# Mutating a helical minibinder against a BTB domain

A valine on a helix of the target, a BTB domain-containing protein from Neoptera, lay at the heart of this binding site, surrounded by largely nonpolar side chains. The binder was an 80-residue miniprotein.

Target sequence: MDSQQQQYCLKWNSFGSNLATSFANLWNSESLADVTLYCEGRQFKAHKVILAACSKHFQELFDTAPPSHAGACYVILEATTADNMQALLEFMYKGEVHVSQDALSSFLKSGENLQVNITAQLFIFTCDKH

Starting binder sequence: SEEERKRIFFGAVRAIIEIIEELLKANPRLARFLYYDAKDLLEKVKREGGDSEEAKELIEELRKLIEILKEKIEELEKNQ

A model of the two together, with the target as the first chain:
Amino acid sequence: MDSQQQQYCLKWNSFGSNLATSFANLWNSESLADVTLYCEGRQFKAHKVILAACSKHFQELFDTAPPSHAGACYVILEATTADNMQALLEFMYKGEVHVSQDALSSFLKSGENLQVNITAQLFIFTCDKH
Amino acid sequence: SEEERKRIFFGAVRAIIEIIEELLKANPRLARFLYYDAKDLLEKVKREGGDSEEAKELIEELRKLIEILKEKIEELEKNQ
């Protein structure tokens, strides 16, 4: 088990390549972040439009919420581990994420629970000792 | 630097406008959410964008987008 490491590269293709640069810029800068996600005591700054673009759960959440006043928007996610939230955000913003075999099932379940639109082309990336 | 900060800020504004436009195409039922998000963004550009020509261009772009979103909201409410 531990003598051979495998990683899975999951990709999505929902909005085409033109948006990939836009997502990456927002991820790197955190400029104009307008929501904070709390998972297992960790905070994740994010953009509502990215979350809504990639997750039906967040889409419905923000569609029904009233406009916030000048205060911050916080969402508490009790069923999602911090590691899985980090991986999901990387997937949403960068269009791909690398997940170990041990973490893959949990990651996919978290994506299913948040209704992340994963059209995944699965690649096995082995750090190898043949 | 201040010039790099401006570039990052305006780049983020352009990115959000593009995403709003694509979301509206993909799911027009989000028009109300997108309308409020665009209005918030417009106020941020007015407050933080200064008097540059790029800020003026983005303000005009956002005003047009907000009108499109308002028309879409009215259209959806008629069909209810």

That valine, the target's Val49, met Ile16, Ile19 and Leu23 from the binder's first helix and Phe33 from its second. Each candidate carried binder mutations and was compared with the parent, the best design up to that point. All structures and effects on binding were computed predictions, not measurements.

## I16N/R29A/L34A

For the I16N/R29A/L34A variant, the interface with the target was predicted to be far weaker. No reliable pose emerged. Binder Ile16 had rested against the target's Leu26, Leu32 and Val49, whereas Arg29 and Leu34 had only grazed the target. A polar asparagine plausibly suited that greasy patch poorly, though the alanines could have contributed.

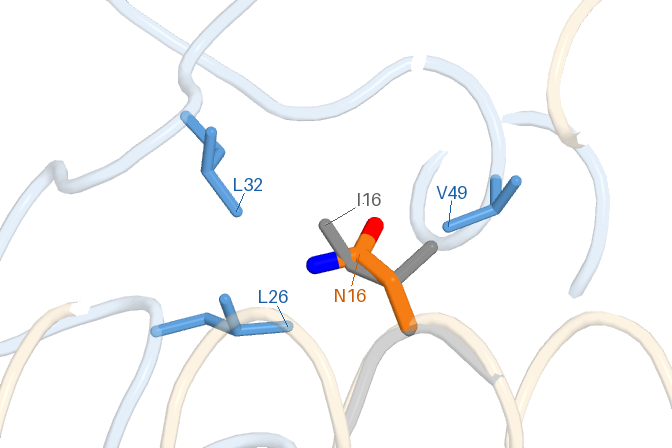
I16N, laid onto the parent's pose near target Leu26, Leu32 and Val49, with the old side chain gray, the new one orange and target residues blue. Each close-up shows one of several predicted models, with close polar atoms joined by dashes; only those that persist from model to model count as bonds in the text.

## I8R/I16L/F33L

Under I8R/I16L/F33L, predicted binding was much worse. The complex could not be modelled with confidence. Binder Ile8 had been peripheral, but Phe33 had pressed against the target's Lys48, Val49, Ala52 and Phe62. Leucine preserved hydrophobicity at 16 and 33 while changing shape, suggesting that greasiness alone was insufficient.

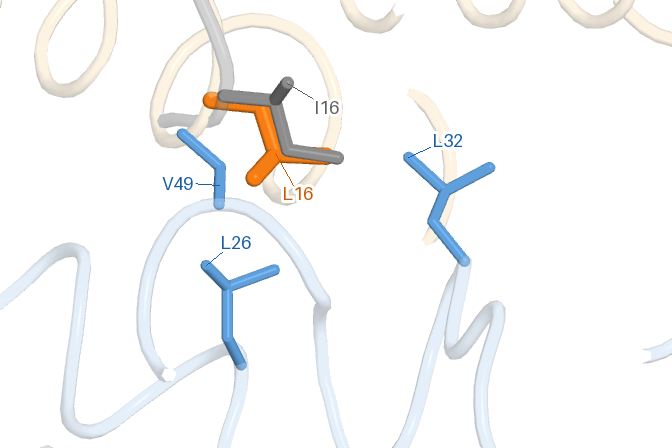
I16L beside target Leu26, Leu32 and Val49.

## I16G/N27R

I16G/N27R was predicted to strongly disfavor binding. The binder's placement was again uncertain. Glycine removed the side chain that had filled the space by target Leu26, Leu32 and Val49, and it tends to destabilize helices. Arginine replaced the binder's loop residue Asn27, which had hydrogen-bonded to target Gln59.

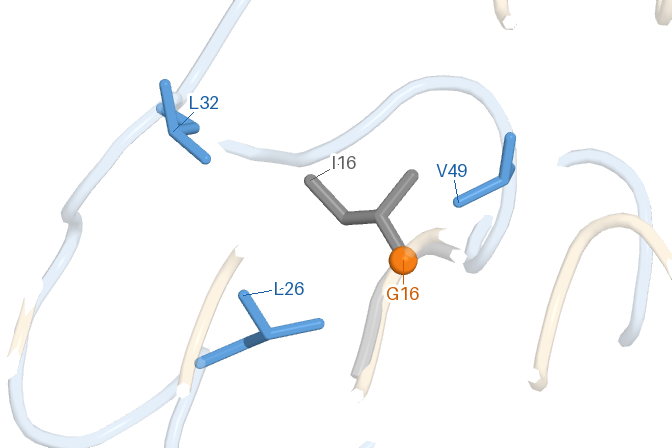
I16G, laid onto the parent's pose near target Leu26, Leu32 and Val49.

## A15V/Y36M/K44R

The A15V/Y36M/K44R variant was expected to bind far worse. Binder Val15 kept alanine's contacts with target Ser22 and Leu26 and added Phe23, while Arg44 stayed on target Leu32. However, Met36 gave up the tyrosine's packing against target Pro67, and binder Leu23 left target Val49. Losing that ring against proline, or placing a branched valine in a helix, may have been costly.

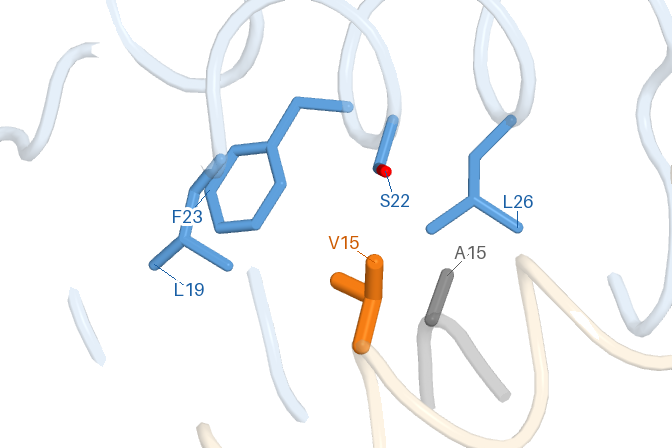
A15V among target Leu19, Ser22, Phe23 and Leu26.

## I20L/E22K/F33L

Under I20L/E22K/F33L, modelled binding fell sharply. No dependable pose remained to inspect. Binder Ile20 had only brushed target Val49, and Glu22 had lain against target Phe15 and Leu19. F33L again removed the aromatic ring beside target Phe62, making it a suspect, although the charge reversal at 22 offered another explanation.

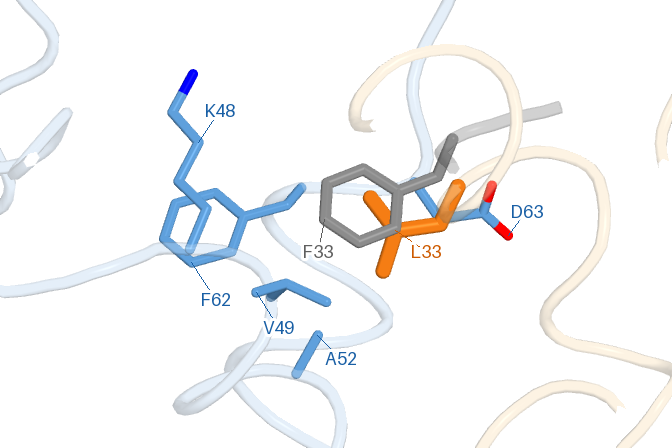
F33L near target Lys48, Val49, Ala52, Phe62 and Asp63.

## I8E/I19V/E21K

I8E/I19V/E21K was predicted to favor binding. The smaller binder Val19 retained isoleucine's contacts with target Phe23, Val49 and Ile50, while Glu8 and Lys21 had no lasting partner on the target. Binder Asp37 gained packing against target Val49, and Glu18 loosened from target Leu19. These small shifts did not clearly explain the gain. All three mutations were carried into the new parent.

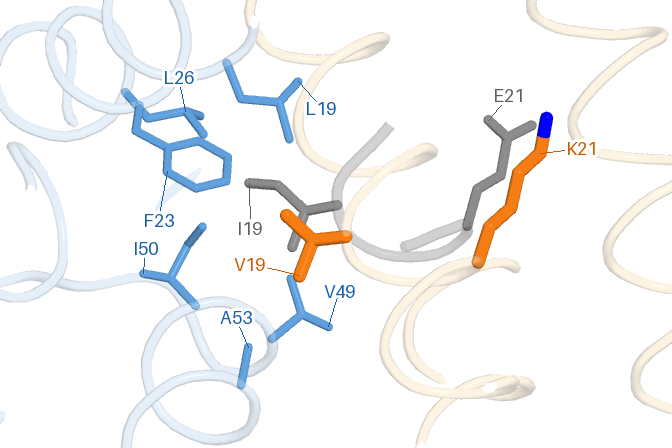
I19V and E21K, shown with target Leu19, Phe23, Leu26, Val49, Ile50 and Ala53.

## V19M/F33Y

For the V19M/F33Y variant, the computed interface was far poorer. The binder found no convincing pose. Val19 and Phe33 had both packed against target Val49, so a longer methionine and an added hydroxyl may have crowded the center of the site.

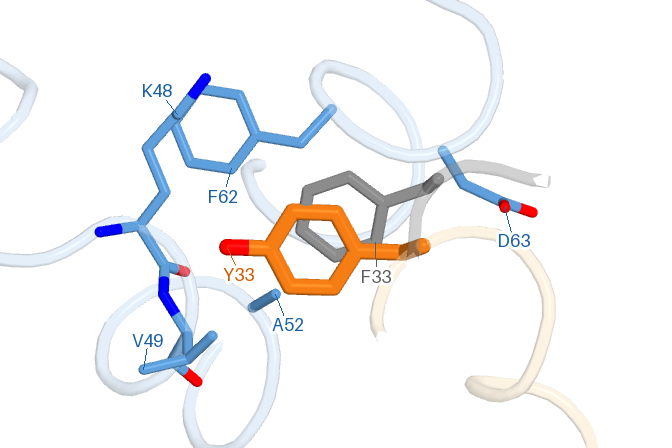
F33Y near target Lys48, Val49, Ala52, Phe62 and Asp63.

## L30R/D37F

Under L30R/D37F, binding was predicted to be much weaker. Binder Leu30 had packed against target Gln59 and Asp63; arginine kept only Gln59, despite its charge complementing Asp63. Binder Phe37 lay against target Asp34 and Val49. Elsewhere, binder Leu23, Asn27 and Phe33 lost their links to target Ala52, Gln59 and Lys48, respectively, suggesting that the larger side chains disturbed neighboring packing.

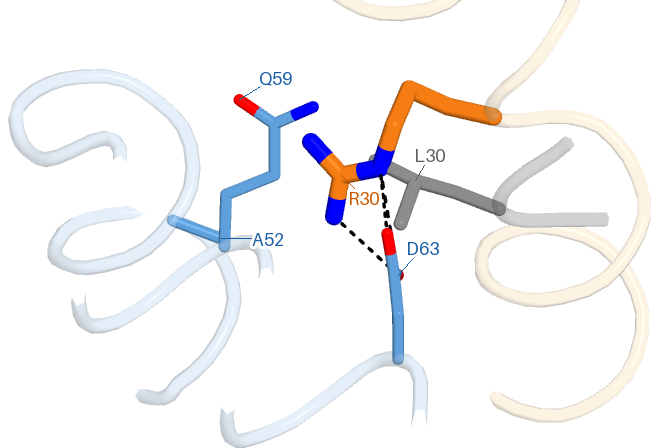
L30R beside target Ala52, Gln59 and Asp63.

## E18F/D37S

E18F/D37S favored binding in the prediction. Binder Glu18 had scarcely reached target Leu19, whereas phenylalanine settled against both Phe15 and Leu19. Binder Ser37 only brushed target Val49, but it removed a negative charge close to target Asp34. A backbone hydrogen bond also appeared from binder Gly11 to target Ser22. Better nonpolar coverage and less repulsion could each have helped, and both mutations joined the parent.

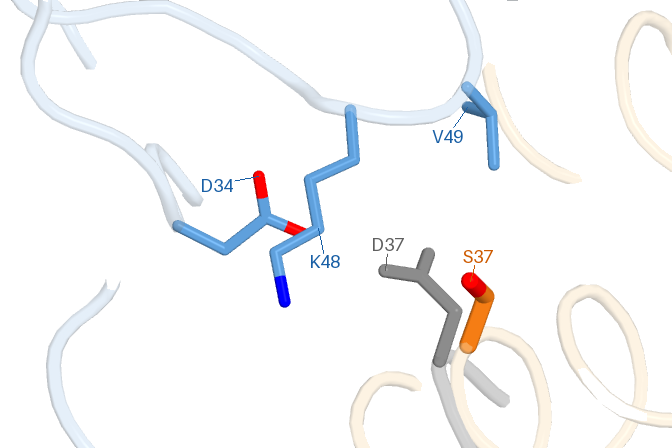
D37S near target Asp34, Lys48 and Val49.

## N27Q/L30Q/F33Y

The N27Q/L30Q/F33Y variant was modelled as binding far worse. Binder Tyr33 kept the ring's contacts, reached target Asp63 and hydrogen-bonded to the backbone of target Lys48 and Val49. Yet binder Gln27 lost the bond to target Gln59, Gln30 left Asp63, and Leu23 withdrew from target Val49 and Ala52. The Gly11 bond to target Ser22 also vanished. New hydrogen bonds apparently did not repay the disturbed packing.

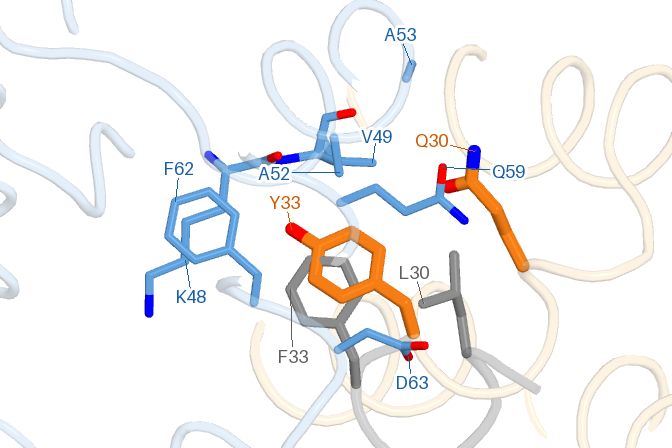
F33Y and L30Q with target Lys48, Val49, Ala52, Ala53, Gln59, Phe62 and Asp63.

## F9V/A15L/N27E

Under F9V/A15L/N27E, predicted binding was essentially unaffected. Binder Leu15 extended alanine's contact with target Phe23 to Ser22 and Leu26, while Ala12 and Ile16 lost Leu26 and Gly11 lost Ser22. Binder Val9 and Glu27 held target Leu32 and Gln59 more loosely than their predecessors. In exchange, binder Ala12 reached Leu32, and Glu8 and Arg29 hydrogen-bonded to target Ser29 and Gln59, respectively. Gains and losses seemed to cancel, and the parent was kept.

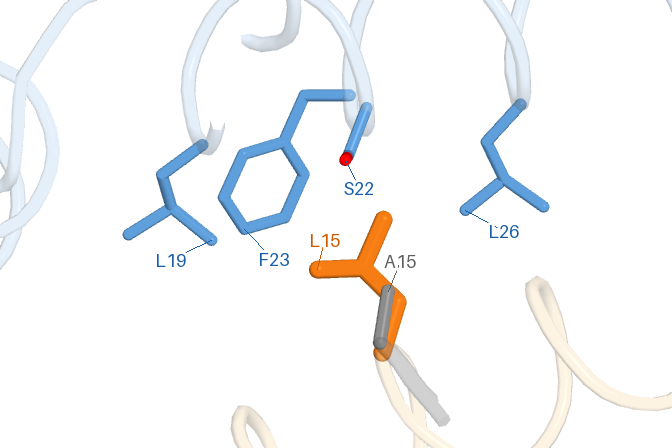
A15L among target Leu19, Ser22, Phe23 and Leu26.

## A15L/L30H/F33V

A15L/L30H/F33V was computed to disfavor binding heavily. Binder Leu15 made the same contacts as in the preceding candidate, which pointed suspicion toward the other mutations. Binder Val33 reached only target Phe62, abandoning Lys48, Val49 and Ala52. Binder His30 hydrogen-bonded to target Gln59 but lost Asp63. Valine was probably too small to fill the ring's place.

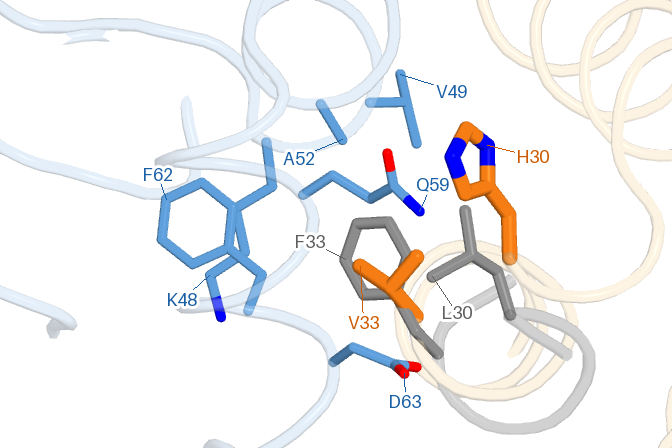
F33V and L30H with target Lys48, Val49, Ala52, Gln59, Phe62 and Asp63.

## A15W/R29Y/Y36W

For the A15W/R29Y/Y36W variant, the predicted interface was much worse. Binder Trp15 spread across target Leu19, Ser22, Phe23 and Ile50, and Val13 gained target Leu32. However, binder Gly11, Ala12 and Phe18 lost target Ser22, Leu26 and Phe15, respectively. Binder Trp36 stayed on target Pro67, and Tyr29, like arginine, only skimmed target Asp63. The bulky ring at 15 may have displaced the first helix.

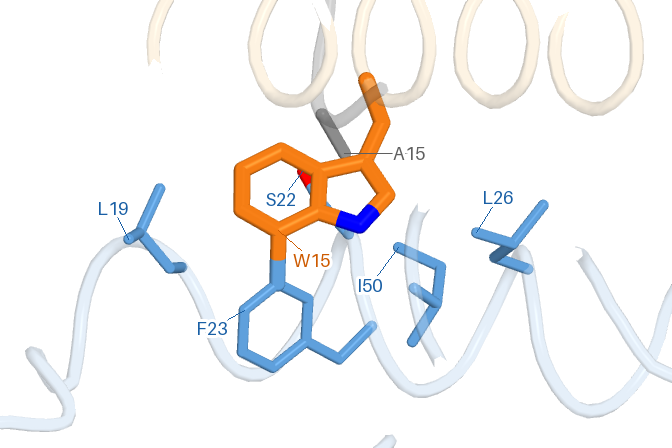
A15W among target Leu19, Ser22, Phe23, Leu26 and Ile50.

## A15M/R29Y

Under A15M/R29Y, binding was expected to be worse. Binder Met15 kept target Phe23 and added Leu19, but the Gly11 bond to target Ser22 disappeared, and binder Tyr29 remained marginal. Because the neutral candidate with leucine at 15 had also lost that bond, the contacts did not fully explain the decline.

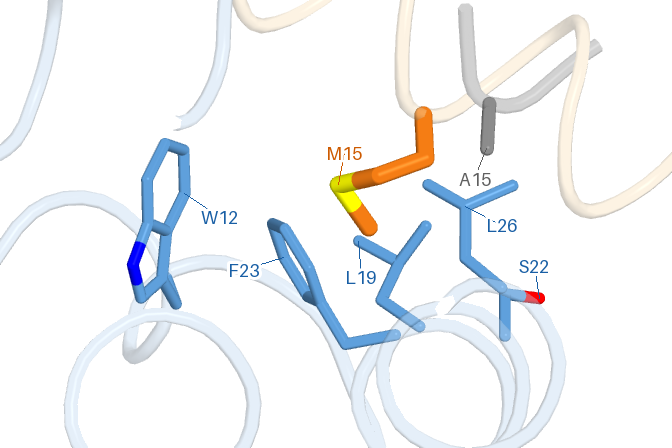
A15M near target Trp12, Leu19, Ser22, Phe23 and Leu26.

## R14N/N27E

R14N/N27E had a neutral influence on predicted binding. Neither residue at binder position 14 engaged the target steadily. Binder Glu27 leaned on target Gln59 without asparagine's hydrogen bond, and binder Leu23 lost target Val49. Neither interaction therefore seemed essential, and the parent stood.

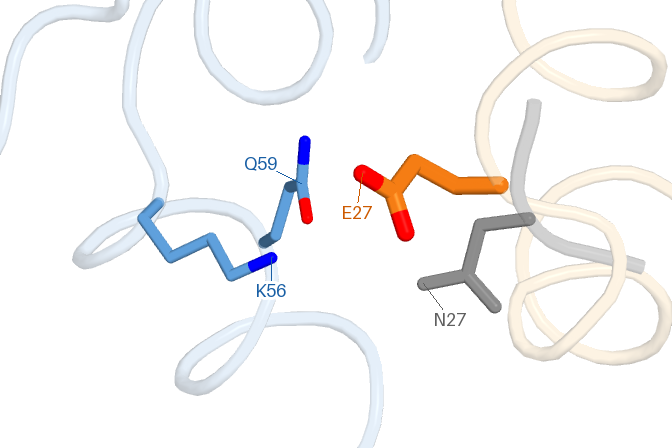
N27E near target Lys56 and Gln59.

## V19A/L23E/L30A

The V19A/L23E/L30A variant was predicted to bind worse. Binder Ala19 still touched target Phe23 and Val49, but Glu23 kept only Ala53, leaving Val49 and Ala52. Binder Ala30 lost target Gln59 and hardly reached Asp63. Along the first helix, Ala12 shifted from target Leu26 to Leu32, while Gly11 and Phe18 lost Ser22 and Phe15. Smaller side chains and a charge on a nonpolar surface probably thinned the packing.

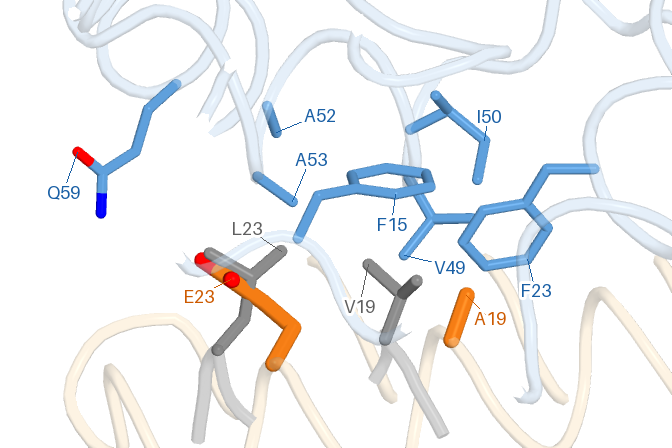
L23E and V19A with target Phe15, Phe23, Val49, Ile50, Ala52, Ala53 and Gln59.

## The resulting design

The best design combined I8E/I19V/E21K with E18F/D37S. Its interface was modelled with confidence, and it was predicted to bind far better than the starting design.

Final binder sequence: SEEERKREFFGAVRAIIFVIKELLKANPRLARFLYYSAKDLLEKVKREGGDSEEAKELIEELRKLIEILKEKIEELEKNQ

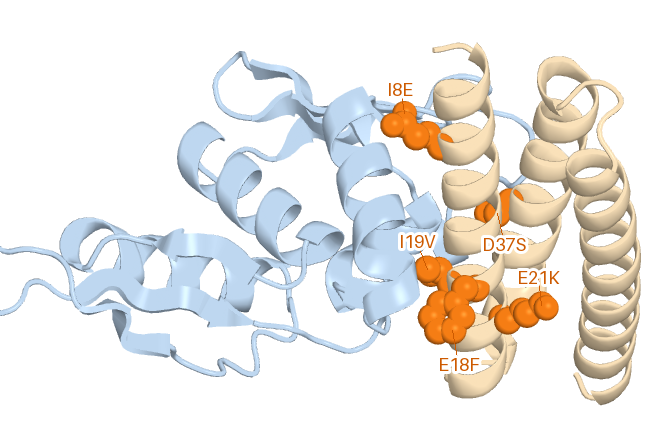
The whole final complex, with the target pale blue, the binder pale orange and side chains that differ from the start as orange spheres.

## What the predictions favored

The predictions favored a close-fitting nonpolar face, although grouped mutations left individual contributions uncertain. Binder Phe33 covered target Lys48, Val49, Ala52 and Phe62, and binder Ile16 met target Leu26 and Leu32. Every candidate altering either position fared far worse, even with conservative replacements. The interface also rested on binder Val19 against target Phe23 and Val49, Leu23 against Val49, Ala52 and Ala53, and Leu30 against Gln59 and Asp63.

At the edges, the favored design placed an aromatic ring at binder position 18 over target Phe15 and Leu19, Tyr36 against target Pro67, and a small, uncharged residue at 37 near target Asp34. Alanine sufficed at 15, where leucine was tolerated in one combination, and position 27 accepted glutamate. The predictions argued against replacing the phenylalanine at 33 or isoleucine at 16, putting polar side chains at 23 or 30, and adding bulk merely to gain contacts.